A surface that mixes hydrophobic side chains with exposed loop backbone, amides and arginines poses a double problem: a binder has to cover the nonpolar parts while offering partners to the polar groups it shields from water. The target here, an N-acetylmuramoyl-L-alanine amidase family protein from Deinococcus, presented such a site. Nothing was measured in the laboratory; structures and effects on binding alike were predicted by a model.

Target sequence: MGAVVEKQVALDVSLRVRDLLRPAGVEVVMTRETDRELLPDKAADLQARAALGTPGTQLFLSIHVNAMPAASALRGYGVETWWNPNHPLSSAFAALLQTNVIAVTGAFSQGLKNNRALAVLRNSRIPAALIEIGYTSHPVDGLNLQNPNYLDRVALGIAQGVREALVTGVSASGVAGAGK

Starting minibinder, 93 residues: MKKVKELLKKFKKEKDGKITKEDLKEIFDVAEEKDKEVIKIVIDQLLEKKDEEGKDYVDFKDVARGMRQLMIANNELGGDLNYTFETFEKDLE

Structure prediction before any mutation:
């Protein structure tokens, strides 16, 4: 039950980001545009996302929502953005995402993380980041992640981070205004 | 969350960015009953964070962020996407 809700929220935010970026002239390719079951092998799902980030695409982003077990519900909260050393610009891309999401939402910042190798990031040949936008298990995050107005704010922060990365050359091609 | 917002305005003027445990108790005390349980959770988070950082105070901005997050959750802030945390901070002046 919780895993389905997390995937639904992550997909919802991803679609909002797409809808903000495409009219601004940014090409967006989605690995998922519909809700689907969680695959038993998460490594296989993650490779599909990295394959879509191969040549021709300037940035890769994975959007995630998390939850803690009930006994630890108060320990997970806020927004964090993960990067791996797959590309020299990934940490800068992650920072742009984190900074913009915190600025728009005011969410508690858990900062940048890179202390685990994540297949979807590690295998990417372009700048890549994974953003955890909050925890459905936390009482404040949980309420906000059910609030469409909050999800719009999250999506705006993400879209602004992506656009800033493209404009400033924090991307595979380094071309300002790519997809305009 | 009206009284909490007014108290935040006072704290921004008076506390030089540093919020004590006693200040946080004041936030709890002025809050409406419906908000007290969630405010207590946010306060406990803030106190835990300051302890991890080795501080004897909580940064005012972190308090303001926590309260704004609850105001959003309560639908007490409009849907205007240009109303960011920076705007909220300025409205506390």
């Amino acid at each position: 039950m919780g895993a389905v809700v997390e995937k639904q929220v992550a997909l919802d935010v991803s679609l909002r980001v797409r809808d903000l970026l495409r009219p601004a002239g940014v090409e967006v390719v989605m690995t998922r545009e519909t809700d689907r079951e969680l695959l038993p092998d998460k490594a296989a799902d993650l490779q599909a996302r990295a394959a879509l980030g191969t040549p021709g695409t300037q940035l890769f982003l994975s959007i995630h929502v998390n939850a803690m077990p009930a006994a630890s519900a108060l320990r997970g909260y806020g927004v964090e953005t993960w990067w791996n050393p797959n590309h020299p610009l990934s940490s800068a891309f992650a920072a742009l995402l984190q900074t913009n999401v915190i600025a728009v939402t005011g969410a508690f910042s858990q900062g940048l993380k890179n202390n685990r190798a994540l297949a979807v990031l590690r295998n990417s040949r372009i700048p890549a980041a994974l953003i955890e936008i909050g925890y459905t298990s936390h009482p404040v995050d949980g309420l906000n992640l059910q609030n469409p107005n909050y999800l719009d704010r999250v999506a705006l922060g993400i879209a602004q981070g992506v656009r800033e990365a493209l404009v400033t050359g924090v991307s595979a091609s380094g071309v300002a205004g790519a997809g305009k | 969350m009206k009284k909490v917002k007014e108290l935040l305005k006072k704290f921004k003027k008076e506390k030089d960015g540093k919020i004590t445990k006693e200040d946080l108790k004041e936030i709890f005390d002025v809050a409406e009953e419906k908000d007290k349980e969630v405010i207590k959770i946010v306060i406990d988070q803030l106190l835990e964070k300051k302890d991890e950082e080795g501080k004897d105070y909580v940064d005012f901005k972190d308090v303001a962020r926590g309260m704004r997050q609850l105001m959003i959750a309560n639908n007490e802030l409009g849907g205007d996407l240009n109303y960011t945390f920076e705007t909220f901070e300025k409205d506390l002046e």

The binder met the target mainly through its third and fourth helices and the loop that followed them.

## Trial 1: L70→K and Y83→A

With L70→K in helix 4 and Y83→A in the loop, the modelled interface deteriorated sharply. Binder L70 had grazed target V140, and the Y83 backbone had hydrogen-bonded to target R153. The variant could not be placed reliably. A charge beside valine or the loss of a ring supporting the loop may have been responsible. The starting design was retained.

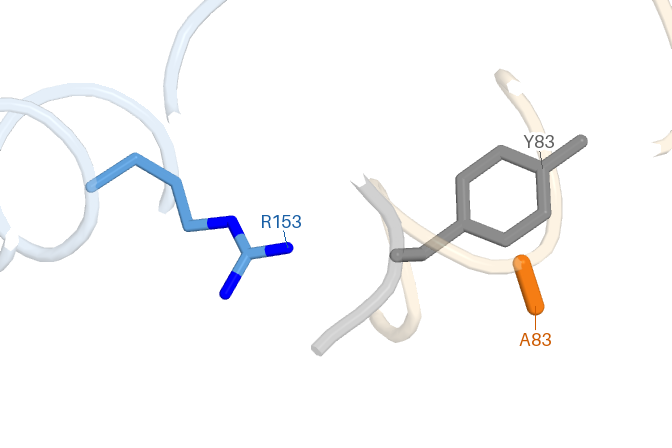
Y83→A beside target R153, with the old side chain gray, the new one orange and the target residue blue. The close-ups each come from a single predicted structure, whose polar contacts are dashed; some don't hold up in repeat predictions, and the text doesn't count them.

## Trial 2: I41→V and Q45→T

Two helix 3 edits, I41→V and Q45→T, increased predicted affinity and gave the best design so far. Binder V41 still touched target P139 but no longer L74. Binder T45 kept the packing against target Y77 and the hydrogen bond to H138, though not the packing against H138. Meanwhile binder R65 gained hydrogen bonds to the backbone of target G106 and A107, and contact with F108. The shorter side chains may have let the binder settle differently, but neither edit could be credited alone.

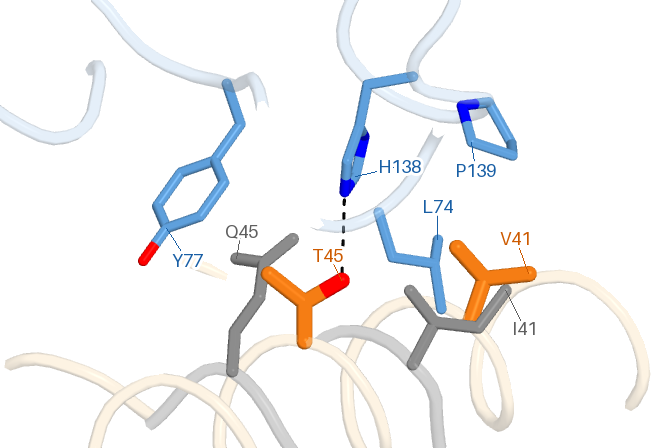
I41→V and Q45→T with target L74, Y77, H138 and P139.

## Trial 3: V41→W and Y83→D

Pairing V41→W with Y83→D greatly decreased predicted affinity, and both were dropped. Binder V41 had rested on target P139, while Y83 only brushed target R153. No dependable pose emerged; the indole may have crowded the proline, or the loop may again have missed its tyrosine.

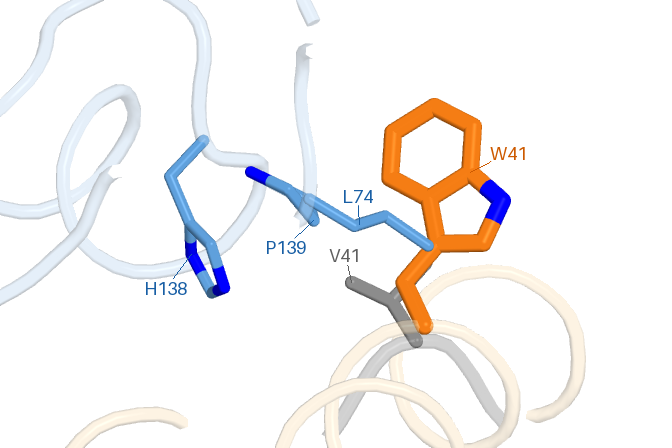
V41→W with target L74, H138 and P139.

## Trial 4: A73→W

After A73→W in helix 4, the modelled interface deteriorated severely. The alanine had lain against target L143, its backbone hydrogen-bonded to target N144. So close an approach probably left no room for tryptophan, though the variant's placement was too uncertain to show this.

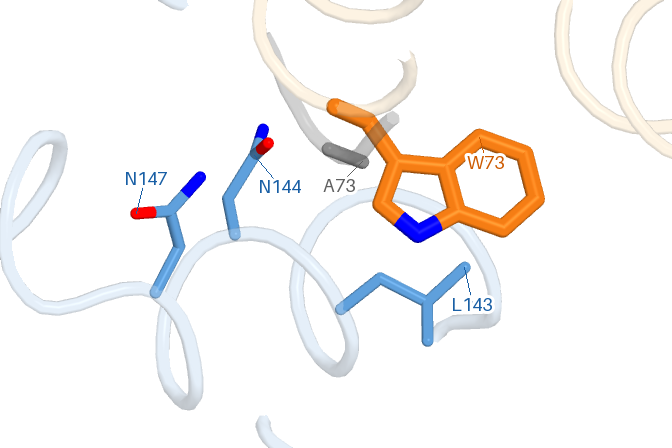
A73→W with target L143, N144 and N147.

## Trial 5: Q69→F

Q69→F, one helical turn earlier, caused a large decrease in predicted affinity. The glutamine had touched target A107 and made a backbone hydrogen bond to target N144. No convincing complex replaced these contacts. A rigid nonpolar ring plausibly fitted poorly among the surrounding backbone and amide groups.

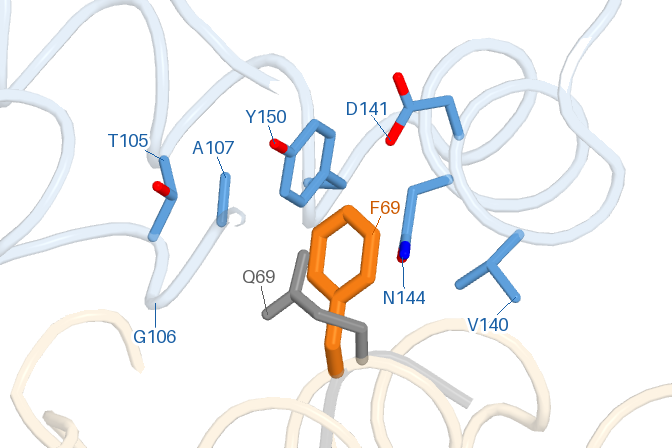
Q69→F amid target residues including T105, G106, A107 and N144.

## Trial 6: D80→Y

The loop edit D80→Y made the modelled interface much worse. Binder D80 had bonded to target R153 through its backbone, which tyrosine could also offer, so that contact did not explain the loss of a reliable pose. Aspartate may have shaped the loop or complemented the arginine's charge.

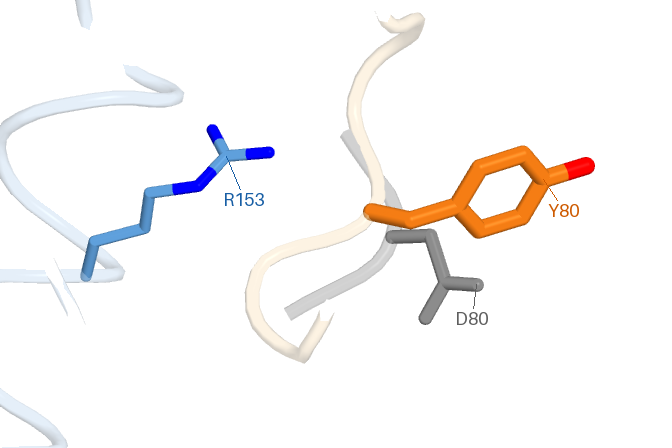
D80→Y, overlaid on the earlier pose, with target R153.

## Trial 7: R65→L

With R65→L in helix 4, predicted affinity decreased steeply, and the binder's position became uncertain. The arginine had stretched along target G106, A107 and F108, hydrogen-bonding to the backbone of the first two. Leucine lacks both that reach and side-chain donors, which likely accounted for the loss.

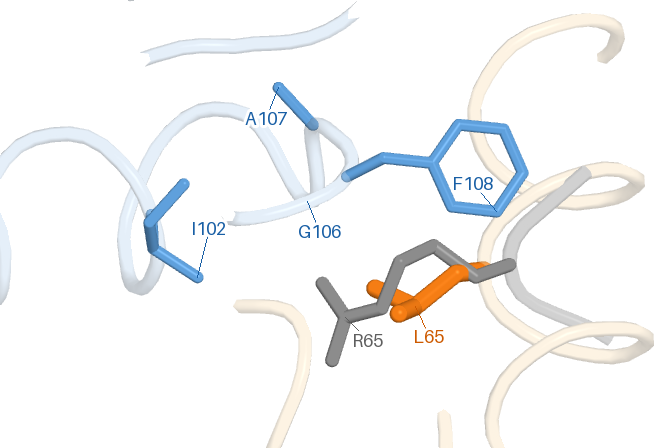
R65→L with target I102, G106, A107 and F108.

## Trial 8: D62→I and G78→P

When D62→I in helix 4 accompanied G78→P in the loop, the modelled interface deteriorated greatly. Binder D62 had leaned on target F108, and the G78 backbone had bonded to target R153; the new contacts could not be assigned. Proline restricts the backbone and removes its amide hydrogen, so it may have distorted the loop, but the isoleucine could also have contributed.

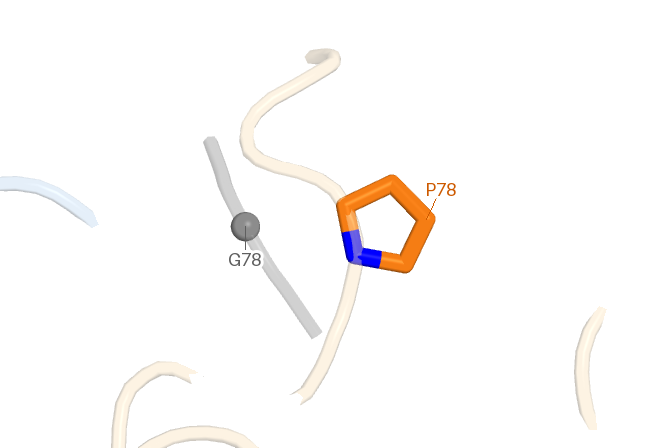
G78→P, with no target residue near enough to draw.

## Trial 9: R65→P

R65→P lowered predicted affinity by a wide margin and left no trustworthy pose. Like leucine, proline could not reproduce arginine's hydrogen bonds to target G106 and A107, suggesting a shared cause. It may also have disturbed helix 4.

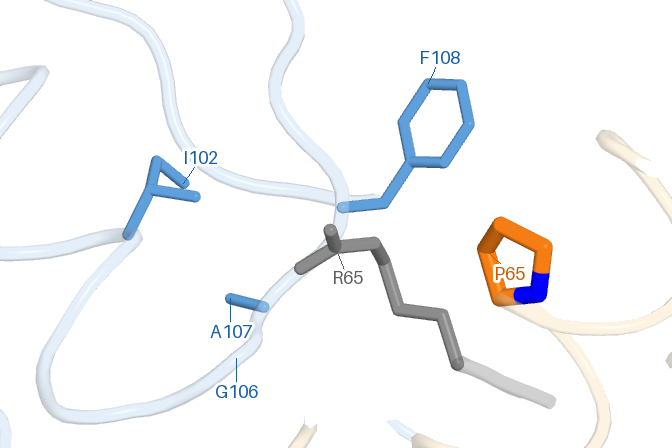
R65→P with target I102, G106, A107 and F108.

## Trial 10: E48→T and A73→S

E48→T in helix 3 and A73→S together brought a severe deterioration of the modelled interface, with no clear binding arrangement. Binder E48 had only skimmed target L74 and R75, whereas A73 had sat against target L143. A hydroxyl beside that leucine may have been unfavorable, although its effect was not separated from the loss of glutamate.

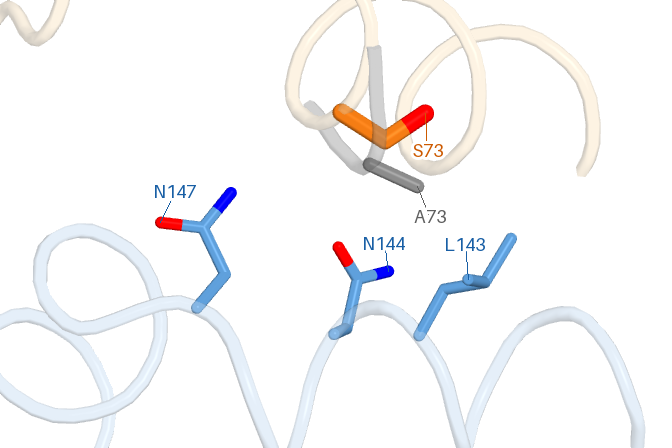
A73→S, overlaid on the earlier pose, with target L143, N144 and N147.

## Trial 11: K49→F and Q69→V

Following K49→F in helix 3 and Q69→V, predicted affinity decreased sharply. Binder K49 had contacted target F108, and Q69 had met target A107 and N144. The variant found no secure placement. Valine, like phenylalanine before it, removed the amide at position 69, a possible common cause that the accompanying edit left unproven.

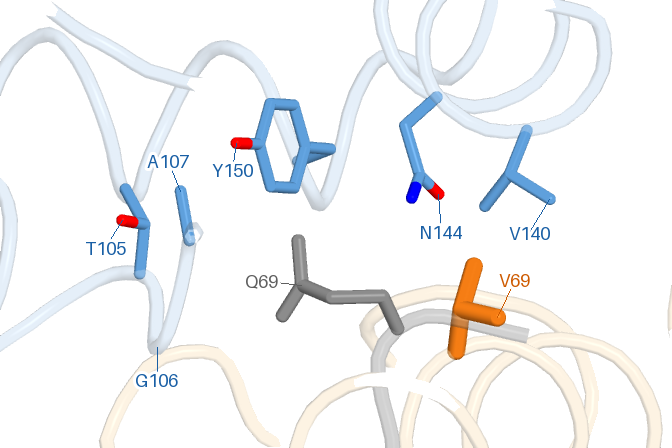
Q69→V, overlaid on the earlier pose, with target residues including T105, G106, A107 and N144.

## Trial 12: A73→L

A73→L left the modelled interface far poorer, without a credible pose. Leucine might seem a natural partner for target L143, but alanine had already sat close enough for a backbone bond to target N144. All three replacements tried here were larger than alanine, consistent with a shortage of space. The best design so far remained that of trial 2.

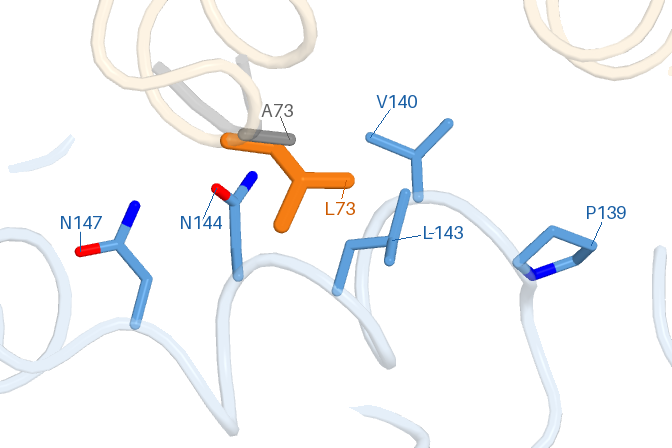
A73→L, overlaid on the earlier pose, with target P139, V140, L143, N144 and N147.

## Trial 13: F11→L

F11→L in helix 1 greatly increased predicted affinity and was carried forward. Neither residue made a steady contact with the target, so the contacts offered no explanation. Leucine may have altered the binder's internal packing and thereby the presentation of its binding helices.

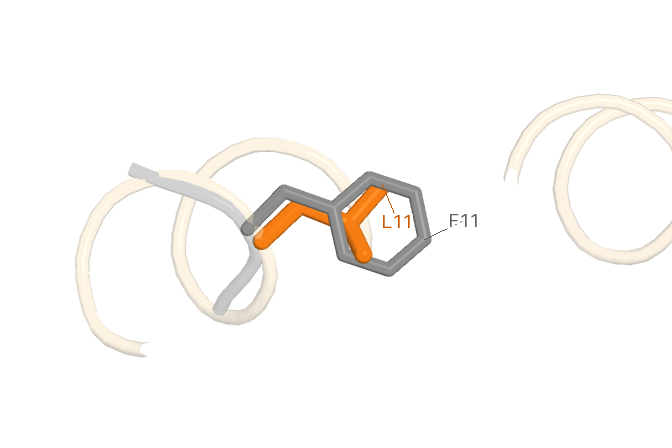
F11→L, with no target residue near enough to draw.

## Trial 14: R68→F

With R68→F in helix 4, the modelled interface improved, and the edit joined the best design so far. The arginine had hydrogen-bonded to the backbone of target T105 but stood near the like charge of target R153. Phenylalanine lay against target G106 instead. Binder Q69 gained hydrogen bonds to target N144 and the backbone of T105 and G106, while binder G78 lost its bond to target R153. Relief of repulsion, with glutamine taking over the backbone pairing, plausibly outweighed the losses.

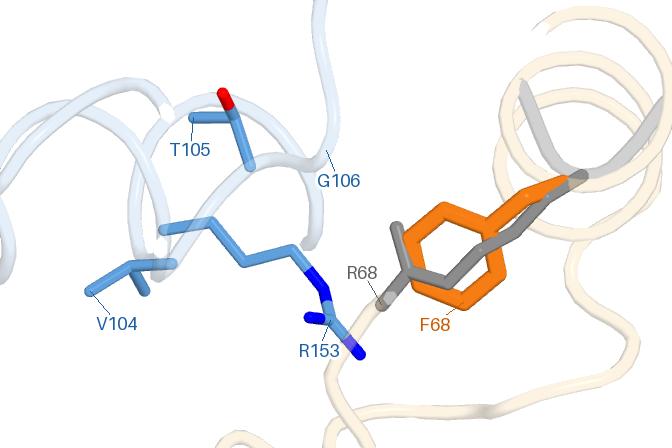
R68→F with target V104, T105, G106 and R153.

## Trial 15: G66→W

G66→W in helix 4 left predicted affinity essentially unchanged and was not kept. Glycine had scarcely reached target F108; tryptophan met target Y77, F108, H138 and V140. However, binder V38 and L46 lost their contacts with target L143 and F108, respectively, and binder E48 lost a salt bridge to target R75. The gains and losses apparently cancelled.

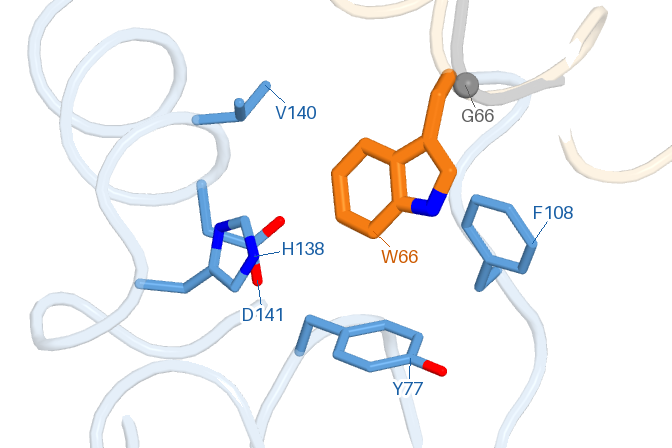
G66→W with target Y77, F108, H138, V140 and D141.

## Trial 16: L70→F

After L70→F, the modelled interface held about level, so leucine stayed. The ring made only glancing contact with target V140, where leucine had packed. Binder V41 and I72 gained contacts with target V140 and N144, respectively, perhaps offsetting this and a lost hydrogen bond between binder N75 and target N149.

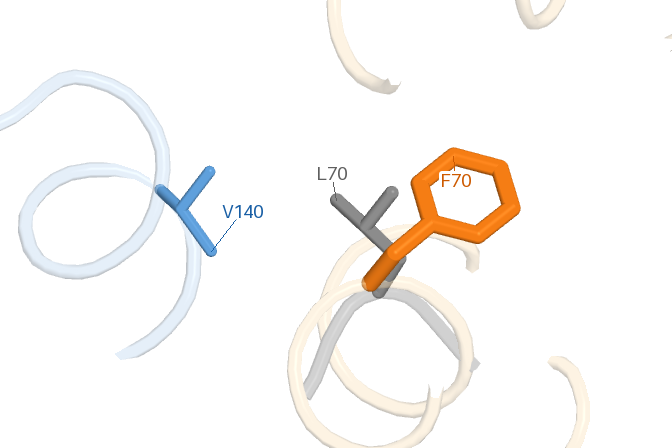
L70→F with target V140.

## The resulting design

The best design overall combined I41→V, Q45→T, F11→L and R68→F. Its modelled interface was confidently placed and far better than the starting one.

Final sequence: MKKVKELLKKLKKEKDGKITKEDLKEIFDVAEEKDKEVIKVVIDTLLEKKDEEGKDYVDFKDVARGMFQLMIANNELGGDLNYTFETFEKDLE

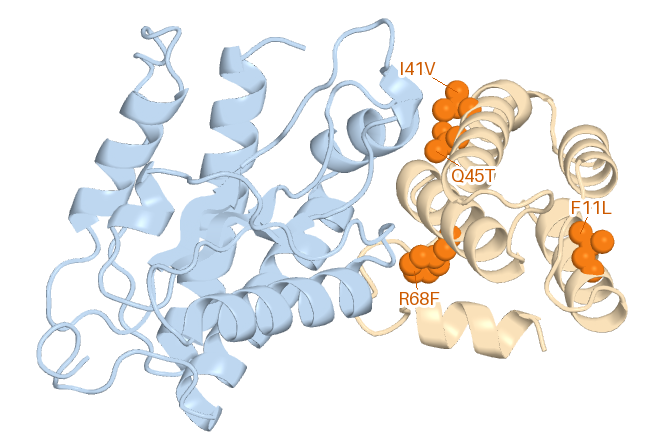
The final complex, with the target pale blue, the binder pale orange and the changed side chains as orange spheres.

The predictions favored an interface centred on binder helix 4: arginine at 65 and glutamine at 69 to hydrogen-bond to the target's T105–A107 backbone, phenylalanine rather than a positive charge at 68, a hydrophobic residue at 70, and a small alanine at 73 against target L143. On helix 3 they favored compact V41 and T45 as a pair, beside target P139 and H138. In the binder's loop, L81 covered target D152, R153 and L156, while the D80 and Y83 backbones held R153. Away from the interface, leucine was preferred to phenylalanine at 11.

They argued against enlarging position 73 or replacing R65, Q69 or D80 with hydrophobic or aromatic residues, and, less certainly, against disturbing G78 or Y83. Extra aromatic bulk at 66 or 70 brought no predicted benefit.